# Minibinder designs against a bacterial EVE domain-containing protein

Target, a bacterial EVE domain-containing protein: MENYYLLKTEPSEYSYDDLEKEGRTVWNGVKNPLAQKFIKSMKPKDKVFIYHSGKEKAIVGLGEVISEPYLDENNLYVVDIKPLKRLKLLTLKEIKSITDFKDFYLVRMPRLSVMPVPENLVKLILEKSDGG

Starting minibinder: QSFEEFLQKVRKYLDEEGYDDDLDDEELYEYAEELQAKYGVELSDEQVAQLIEFQKRIQAEQRAKRPPRFGAAYRRRRQQ

The predicted pose of the binder on its target:
């Protein structure tokens, strides 16, 4: 059974377009201890929502974990990610307007950049972004 | 409780919350309201501005400690 996570990136530094052009990347540079715990829980085939921070503030695409977690040269856990498909934008404003998301890490811990997405919220995100 | 004690609690909370991303001005003001509610304080307009600057300083400190991300480290390994 695959799990879903949400990963934040500033699109002027690394966007979903960049991920699509490169075909894969190492999701690195995450030093927050809680986010590190979540990275360590990932497994190949897990899915990731890519969220553009900054001005966009929206979920923009879906990707897939393609490695086990491993330590990089900075002694931080990382995973490899590939893109799967672009999604219809689901903005943070829309997310905040939906009561189901009130306790979701994206809303309650705005500085956290890696988080698990509960199954009921995964279904809701996909309903709004991938099955329209 | 004093404003200084409140800021110390906020710093501890932000350190525990985890920090990998910055908030912009709109988000900082919204979050300041949440922090006031969380700790049961009412801040003057000047104290709110000070809280905003305090958060910006923390963000700058944490950003300065972030290792290089995306491409740079990965490309160096691949070029080896």
């Amino acid at each position: 059974m695959e799990n879903y996570y949400l990963l934040k990136t500033e699109p002027s530094e690394y966007s979903y377009d960049d991920l699509e052009k490169e075909g894969r990347t190492v999701w690195n540079g995450v030093k927050n201890p809680l986010a590190q715990k979540f990275i360590k829980s990932m497994k190949p085939k897990d899915k990731v929502f890519i969220y553009h921070s900054g001005k966009e503030k929206a979920i923009v695409g879906l990707g897939e974990v393609i490695s086990e977690p491993y330590l990089d040269e900075n002694n931080l856990y990382v995973v490899d990610i590939k893109p799967l498909k672009r999604l219809k934008l689901l903005t943070l404003k829309e997310i905040k307007s939906i009561t189901d998301f009130k306790d979701f890490y994206l809303v309650r811990m705005p500085r956290l950049s890696v988080m698990p997405v509960p199954e009921n919220l995964v279904k809701l995100i996909l309903e709004k972004s991938d099955g329209g | 409780q004093s404003f200084e004690e409140f800021l110390q609690k906020v710093r501890k909370y932000l350190d525990e919350e985890g920090y990998d991303d910055d908030l912009d001005d709109e988000e900082l003001y919204e979050y300041a309201e949440e922090l006031q509610a969380k700790y049961g304080v009412e801040l003057s307009d000047e104290q709110v501005a000070q809280l905003i600057e305090f958060q910006k300083r923390i963000q700058a400190e944490q950003r300065a400690k972030r290792p290089p991300r995306f491409g740079a480290a990965y490309r160096r390994r691949r070029q080896q």

Nothing here has been tested at the bench: all structures and changes in binding are computed predictions.

## Design 1: p.Leu14His, p.Leu23Glu, p.Gln59Ser, p.Arg69Lys

Predicted affinity decreases sharply, and the starting binder remains the parent. In it, Leu14 (helix 1) grazes target Arg111, loop residue Leu23 packs against target Pro110 and Arg111, and Gln59 (helix 3) hydrogen-bonds to that arginine. Binder Arg69, in a later loop, lies against target Asn28 and Gly29, bonding to the Asn28 backbone. The mutant has no reliable placement. Replacing leucines with polar residues may be costly, but no mutation can be singled out.

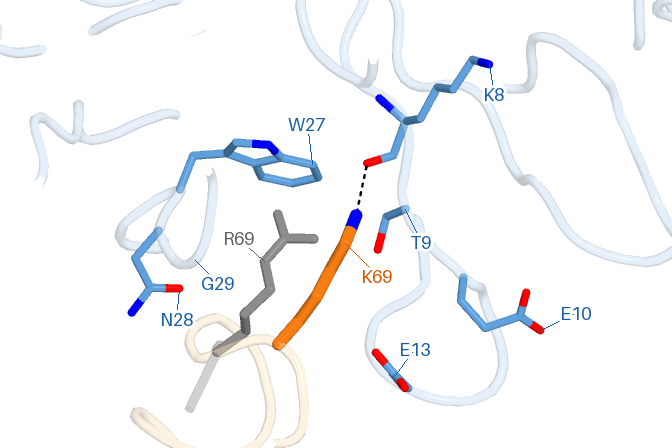
The p.Arg69Lys site near target Asn28 and Gly29, with the old side chain gray, the new one orange and target residues blue. Dashes in these pictures mark polar contacts in a single prediction; the text counts only contacts that most of the models share.

## Design 2: p.Tyr13Phe, p.Leu14Lys, p.Gly18Lys, p.Leu23Asn

This design is predicted to bind far more weakly and is dropped. In the parent's helix 1, Tyr13 makes no lasting contact, while Leu14 and loop residue Gly18 only brush the target around Arg111. Again the mutant cannot be placed with confidence. Added lysines could repel that arginine, and Asn23 probably replaces leucine poorly against target Pro110.

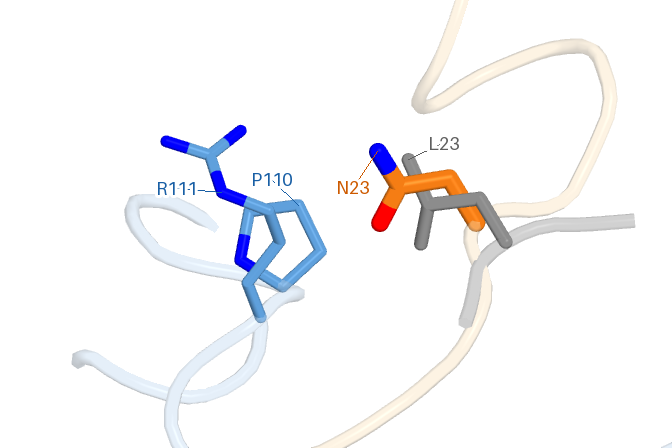
The p.Leu23Asn site with target Pro110 and Arg111.

## Design 3: p.Lys65Gln

Predicted affinity is essentially unchanged, so the parent stays. Both side chains at this helix 3 position only skim target Lys31, which may be why removing the positive charge gains nothing. Binder Arg63 loses its salt bridge to target Glu13 without evident cost.

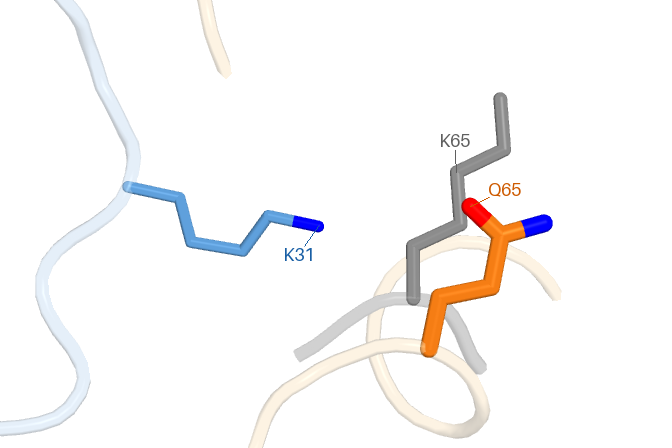
The p.Lys65Gln mutation beside target Lys31.

## Design 4: p.Arg77Lys

The mutant is predicted to bind about as tightly as the parent and is not kept. Binder Arg77, in helix 4, forms a salt bridge with target Glu73, whereas the shorter lysine finds no steady partner. A new bridge between binder Glu26 and target Lys57 may compensate.

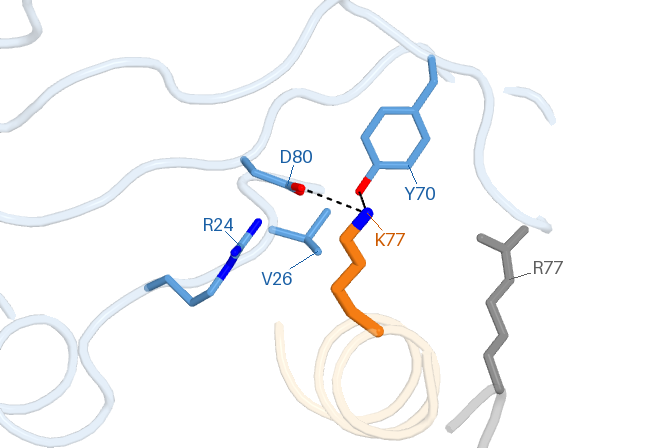
The p.Arg77Lys site near target Arg24, Val26, Tyr70 and Asp80, with the old binder laid onto the new pose.

## Design 5: p.Asp21Val

Predicted affinity increases, making this design the parent. In the loop after helix 1, Asp21 hydrogen-bonds to target Ser53; valine instead packs against target Lys8 and Arg111. Both have long hydrocarbon stems, which plausibly suit a small nonpolar neighbor better than a carboxylate that must shed water.

Binder Glu17 gains packing and a salt bridge with target Arg111, while binder Gln55 and Gln59 lose their bonds to it. Binder Arg63 leaves target Glu13, and binder Asp22 comes close to the like-charged target Glu10.

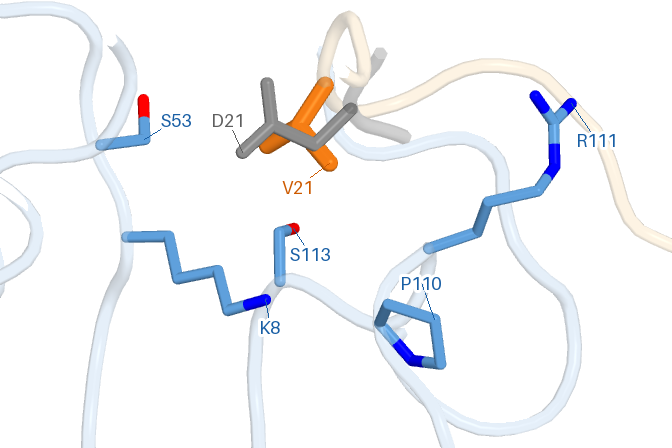
The p.Asp21Val mutation among target Lys8, Ser53, Arg111 and Ser113.

## Design 6: p.Asp20Thr

There is no real change in predicted affinity, and Asp20 is retained. This binder loop residue packs against target Val30, Asn32 and Ser113, hydrogen-bonding to Ser113 and the backbone of Lys31 and Asn32. Threonine instead packs against and bonds to target Arg111, which binder Gln59 also regains. The two polar arrangements appear to be a fair trade.

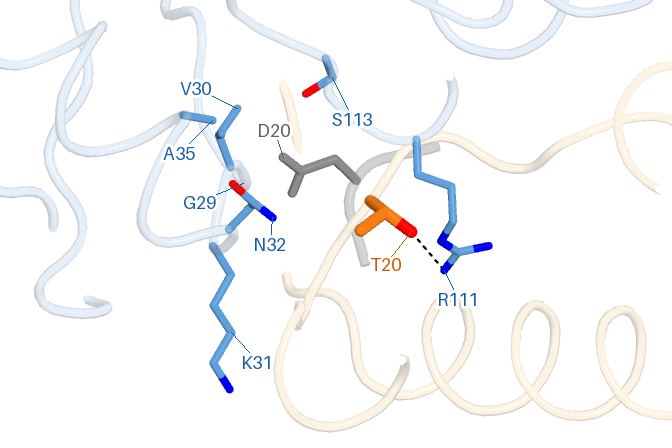
The p.Asp20Thr mutation with target Val30, Lys31, Asn32, Arg111 and Ser113.

## Design 7: p.Tyr19Gln

Predicted affinity holds level, leaving the parent in place. Binder loop residue Tyr19 has only glancing contact with target Glu10, Lys31 and Arg111, while glutamine packs against Arg111 and hydrogen-bonds to it. Losses elsewhere, including the bridge from binder Arg63 to target Glu10, may cancel the benefit.

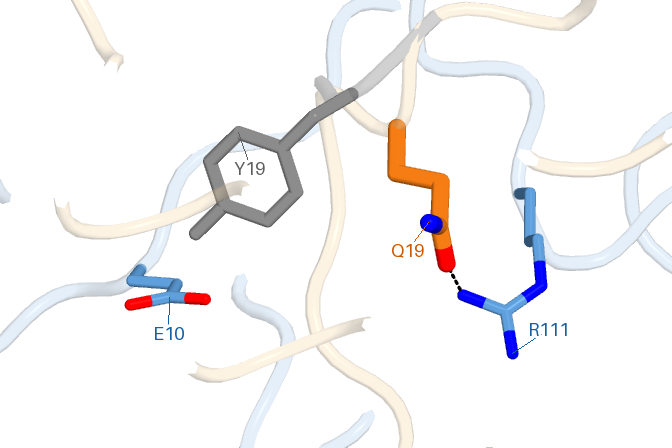
The p.Tyr19Gln mutation near target Glu10 and Arg111.

## Design 8: p.Arg63Gln

This design is predicted to bind neither more tightly nor more weakly, and is set aside. Neutral glutamine in helix 3 gives up the arginine's salt bridge to target Glu10. Binder Gln55 and Gln59 recover their bonds to target Arg111, and binder Asp22 no longer crowds target Glu10, so the bridge seems replaceable.

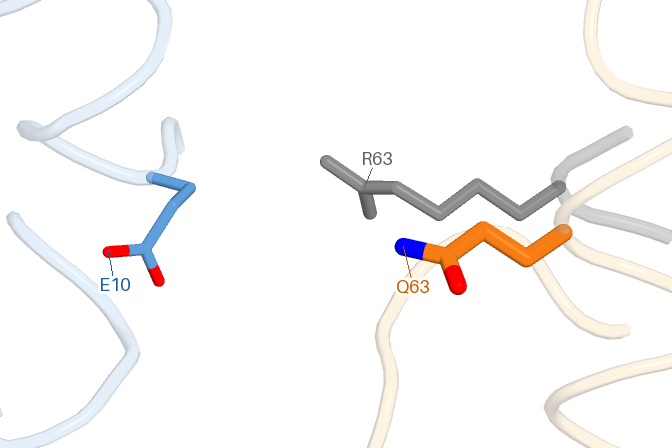
The p.Arg63Gln mutation opposite target Glu10.

## Design 9: p.Leu23Phe

Predicted affinity decreases, so Leu23 stays. Phenylalanine packs against the same target residues, Pro110 and Arg111, and these contacts alone do not explain the result. Its bulk may disturb the surrounding fit: salt bridges from binder Glu17 to target Arg111 and from binder Arg63 to target Glu10 disappear.

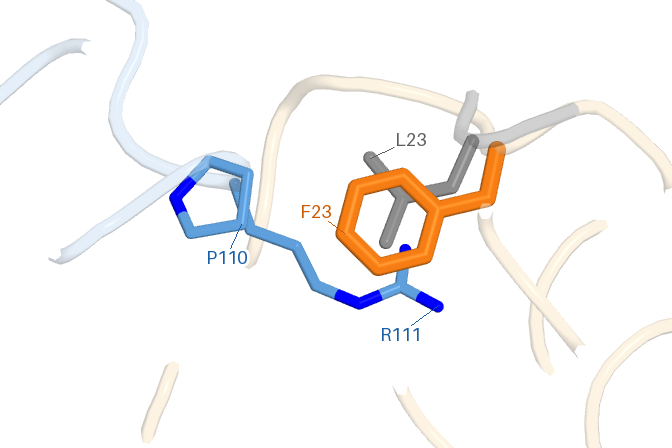
The p.Leu23Phe mutation against target Pro110 and Arg111.

## Design 10: p.Tyr19His, p.Asp20Gln, p.Glu30His, p.Phe70Arg

The combination is predicted to bind more weakly and is discarded. The pose shifts, with binder His19 and Gln20 only grazing the target, so the Asp20 hydrogen bonds are gone. Binder His30 (helix 2) loses the glutamate's bridge to target Lys96. In the later loop, binder Phe70 packs against target Glu13, Tyr14 and Trp27 and bonds through its backbone to target Asn28; arginine keeps none of this. That aromatic patch probably prefers a ring, though the losses cannot be separated.

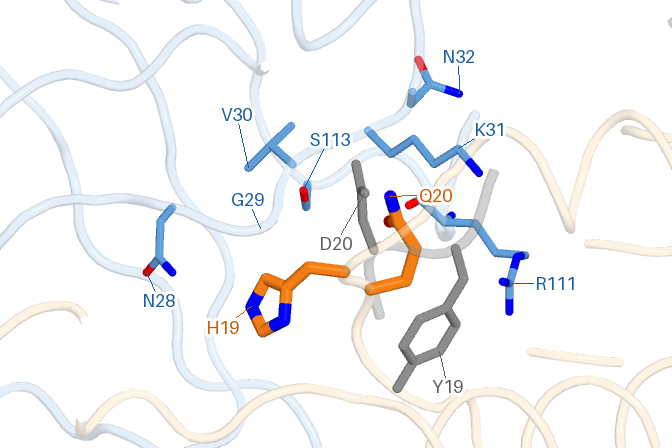
The p.Asp20Gln and p.Tyr19His mutations near target Gly29, Asn32, Arg111 and Ser113.

## Design 11: p.Glu17Gln, p.Gly18Met, p.Tyr19Phe, p.Gln62Glu

Predicted affinity increases, and all four mutations pass into the new parent. The pose shifts. In helix 1, binder Gln17 keeps a backbone bond to target Asn32 and trades the glutamate's contacts with target Arg111 for a side-chain bond to Asn32. In the loop, Met18 replaces glycine's backbone bond to target Arg111 with one to Asn32, and packs against target Lys31. Binder Phe19 rests on target Asn32 and Arg111, where tyrosine made only light contact.

Binder Glu62 (helix 3) loses the glutamine's bond to target Arg111, and binder Asp20 lets go of target Val30 and the adjoining backbone. Better coverage around target Asn32 may outweigh these losses, but the credit is shared.

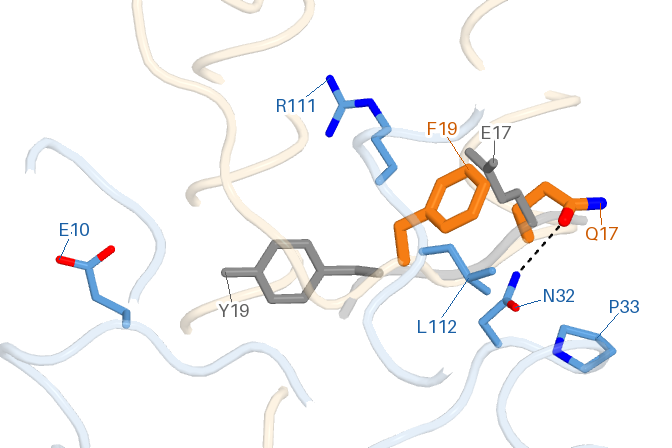
The p.Glu17Gln and p.Tyr19Phe mutations beside target Asn32, Pro33 and Arg111.

## Design 12: p.Ala73Leu

No appreciable change in predicted affinity follows, and alanine is kept. In binder helix 4, Ala73 has no steady partner, and leucine only just reaches target Glu22. The larger side chain apparently finds little surface to bury.

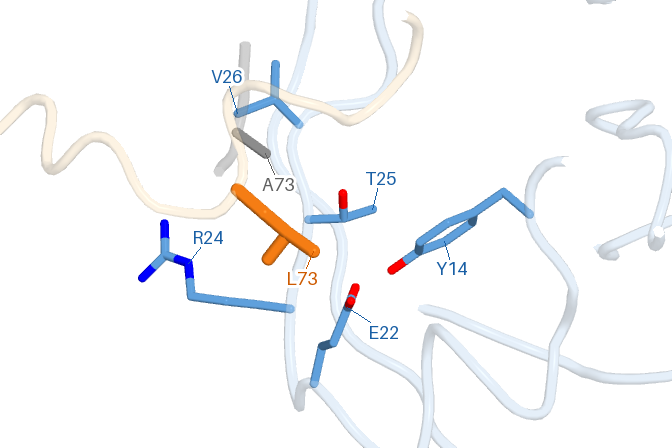
The p.Ala73Leu mutation near target Glu22, Arg24 and Val26.

## Design 13: p.Gln17Val

With valine, the binder is predicted to bind more weakly, so Gln17 remains. The backbone bond to target Asn32 survives, but valine cannot make the side-chain bond. The pose shifts and binder Phe19 comes off Asn32 too. This suggests that the glutamine amide helps hold the end of helix 1 in place.

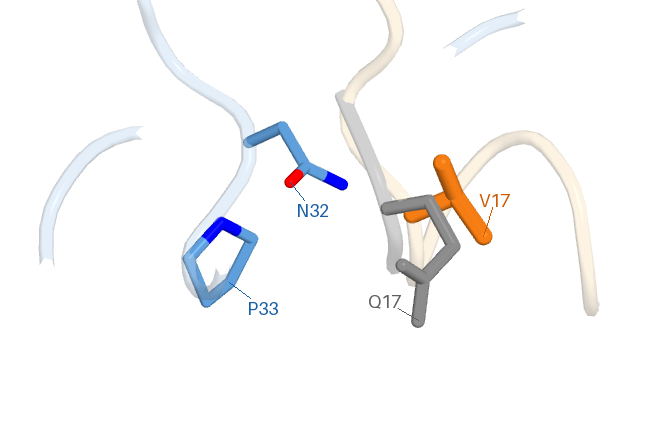
The p.Gln17Val mutation next to target Asn32 and Pro33.

## Design 14: p.Phe19Tyr, p.Val21Asp, p.Leu23Phe, p.Tyr31Leu

Predicted affinity decreases steeply, and the parent stands. All four original binder residues pack against target Arg111, with Leu23 and Tyr31 (helix 2) also covering target Pro110. No trustworthy pose emerges for the mutant. Asp21 and Phe23 each fare worse in earlier single comparisons and probably contribute, while the roles of Tyr19 and Leu31 are unresolved.

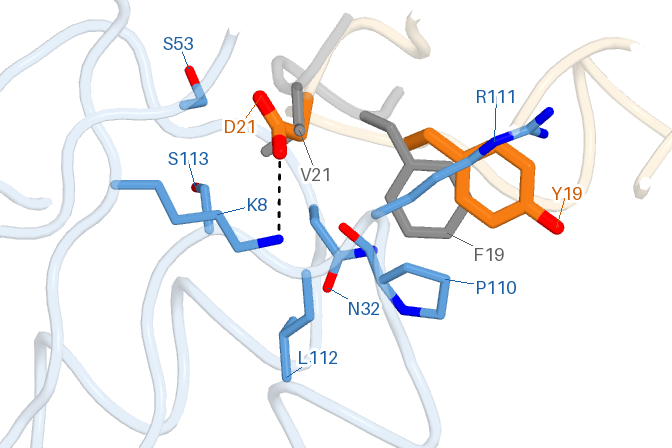
The p.Val21Asp and p.Phe19Tyr sites with target Lys8, Asn32, Arg111 and Ser113.

## Design 15: p.Asp22Pro

This design is predicted to bind more tightly and becomes the parent. Binder loop residue Asp22 has no steady contact, whereas proline packs against target Glu10. Proline removes a negative charge near that glutamate and may also stiffen the loop. In the shifted pose, binder Arg66 bridges to target Glu10, binder Asp20 returns to target Val30, and binder Leu14 packs against target Arg111 as binder Val21 leaves it.

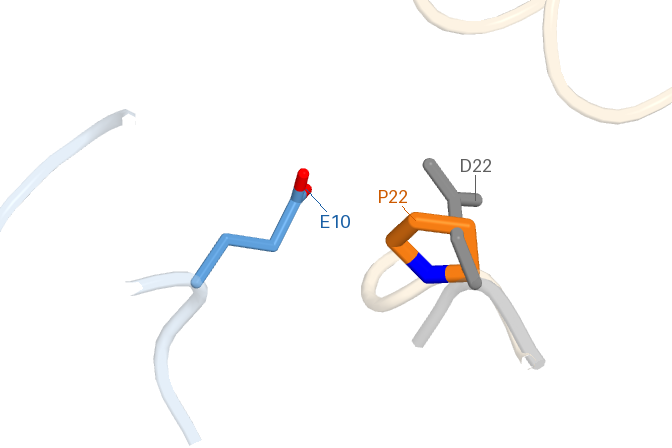
The p.Asp22Pro mutation beside target Glu10.

## Design 16: p.Phe19Leu, p.Glu27Met, p.Arg63Lys, p.Arg66Thr

A large decrease in predicted affinity rules this combination out. Binder Leu19 keeps target Arg111 but loses Asn32. In helix 2, Met27 packs against target Lys57 as the glutamate does, adding target Leu92. Binder Lys63 bridges to target Glu13 instead of Glu10, and loop residue Thr66 swaps the arginine's bridges to both for a hydrogen bond to target Lys31. Binder Pro22 also leaves target Glu10, and binder Gln17 loses its side-chain bond to target Asn32. Loosening both regions together may explain the drop.

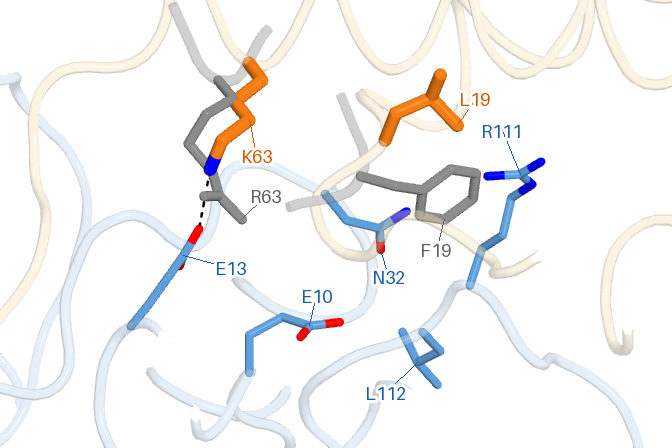
The p.Phe19Leu and p.Arg63Lys mutations with target Glu10, Glu13, Asn32 and Arg111.

## The final design

Design 15 is the best overall, with a confidently modelled interface and a far higher predicted affinity than the starting binder. It carries p.Glu17Gln, p.Gly18Met, p.Tyr19Phe, p.Asp21Val, p.Asp22Pro and p.Gln62Glu.

Final sequence: QSFEEFLQKVRKYLDEQMFDVPLDDEELYEYAEELQAKYGVELSDEQVAQLIEFQKRIQAEERAKRPPRFGAAYRRRRQQ

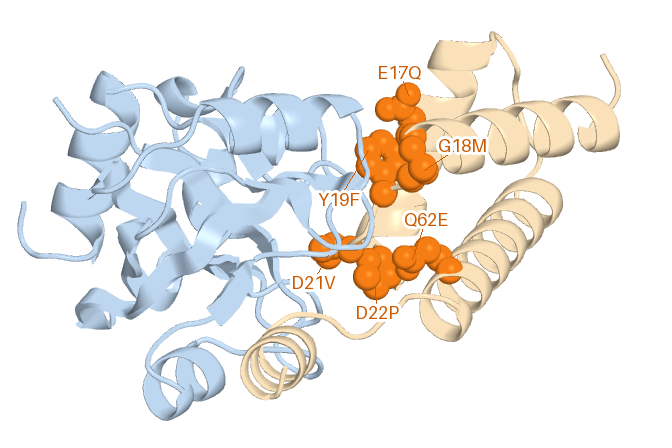
The final complex, with the target pale blue, the binder pale orange and side chains that differ from the start as orange spheres.

## What this target wants

The predictions favor a largely nonpolar loop after binder helix 1. Single mutations support valine at 21 against target Lys8 and Ser113, proline at 22 against target Glu10, and leucine over phenylalanine at 23 against target Pro110 and Arg111. Binder Leu14, Met18, Phe19 and Tyr31 add packing, though their individual worth is unknown. Polar residues fit where they have partners: glutamine at 17 for target Asn32, and aspartate or threonine at 20.

Beyond that loop, the model places binder Phe70 on target Tyr14 and Trp27, binder arginines at target Glu10 and Glu13, and acidic binder residues at target Lys57 and Lys96. Single mutations at binder positions 63, 65, 73 and 77 make little predicted difference.

The predictions argue against aspartate at binder positions 21 and 22, valine at 17 and added bulk at 23. Polar replacements for binder Leu14 and Leu23, and the loss of Arg66 or Phe70, also deserve caution, although each is seen only alongside other mutations.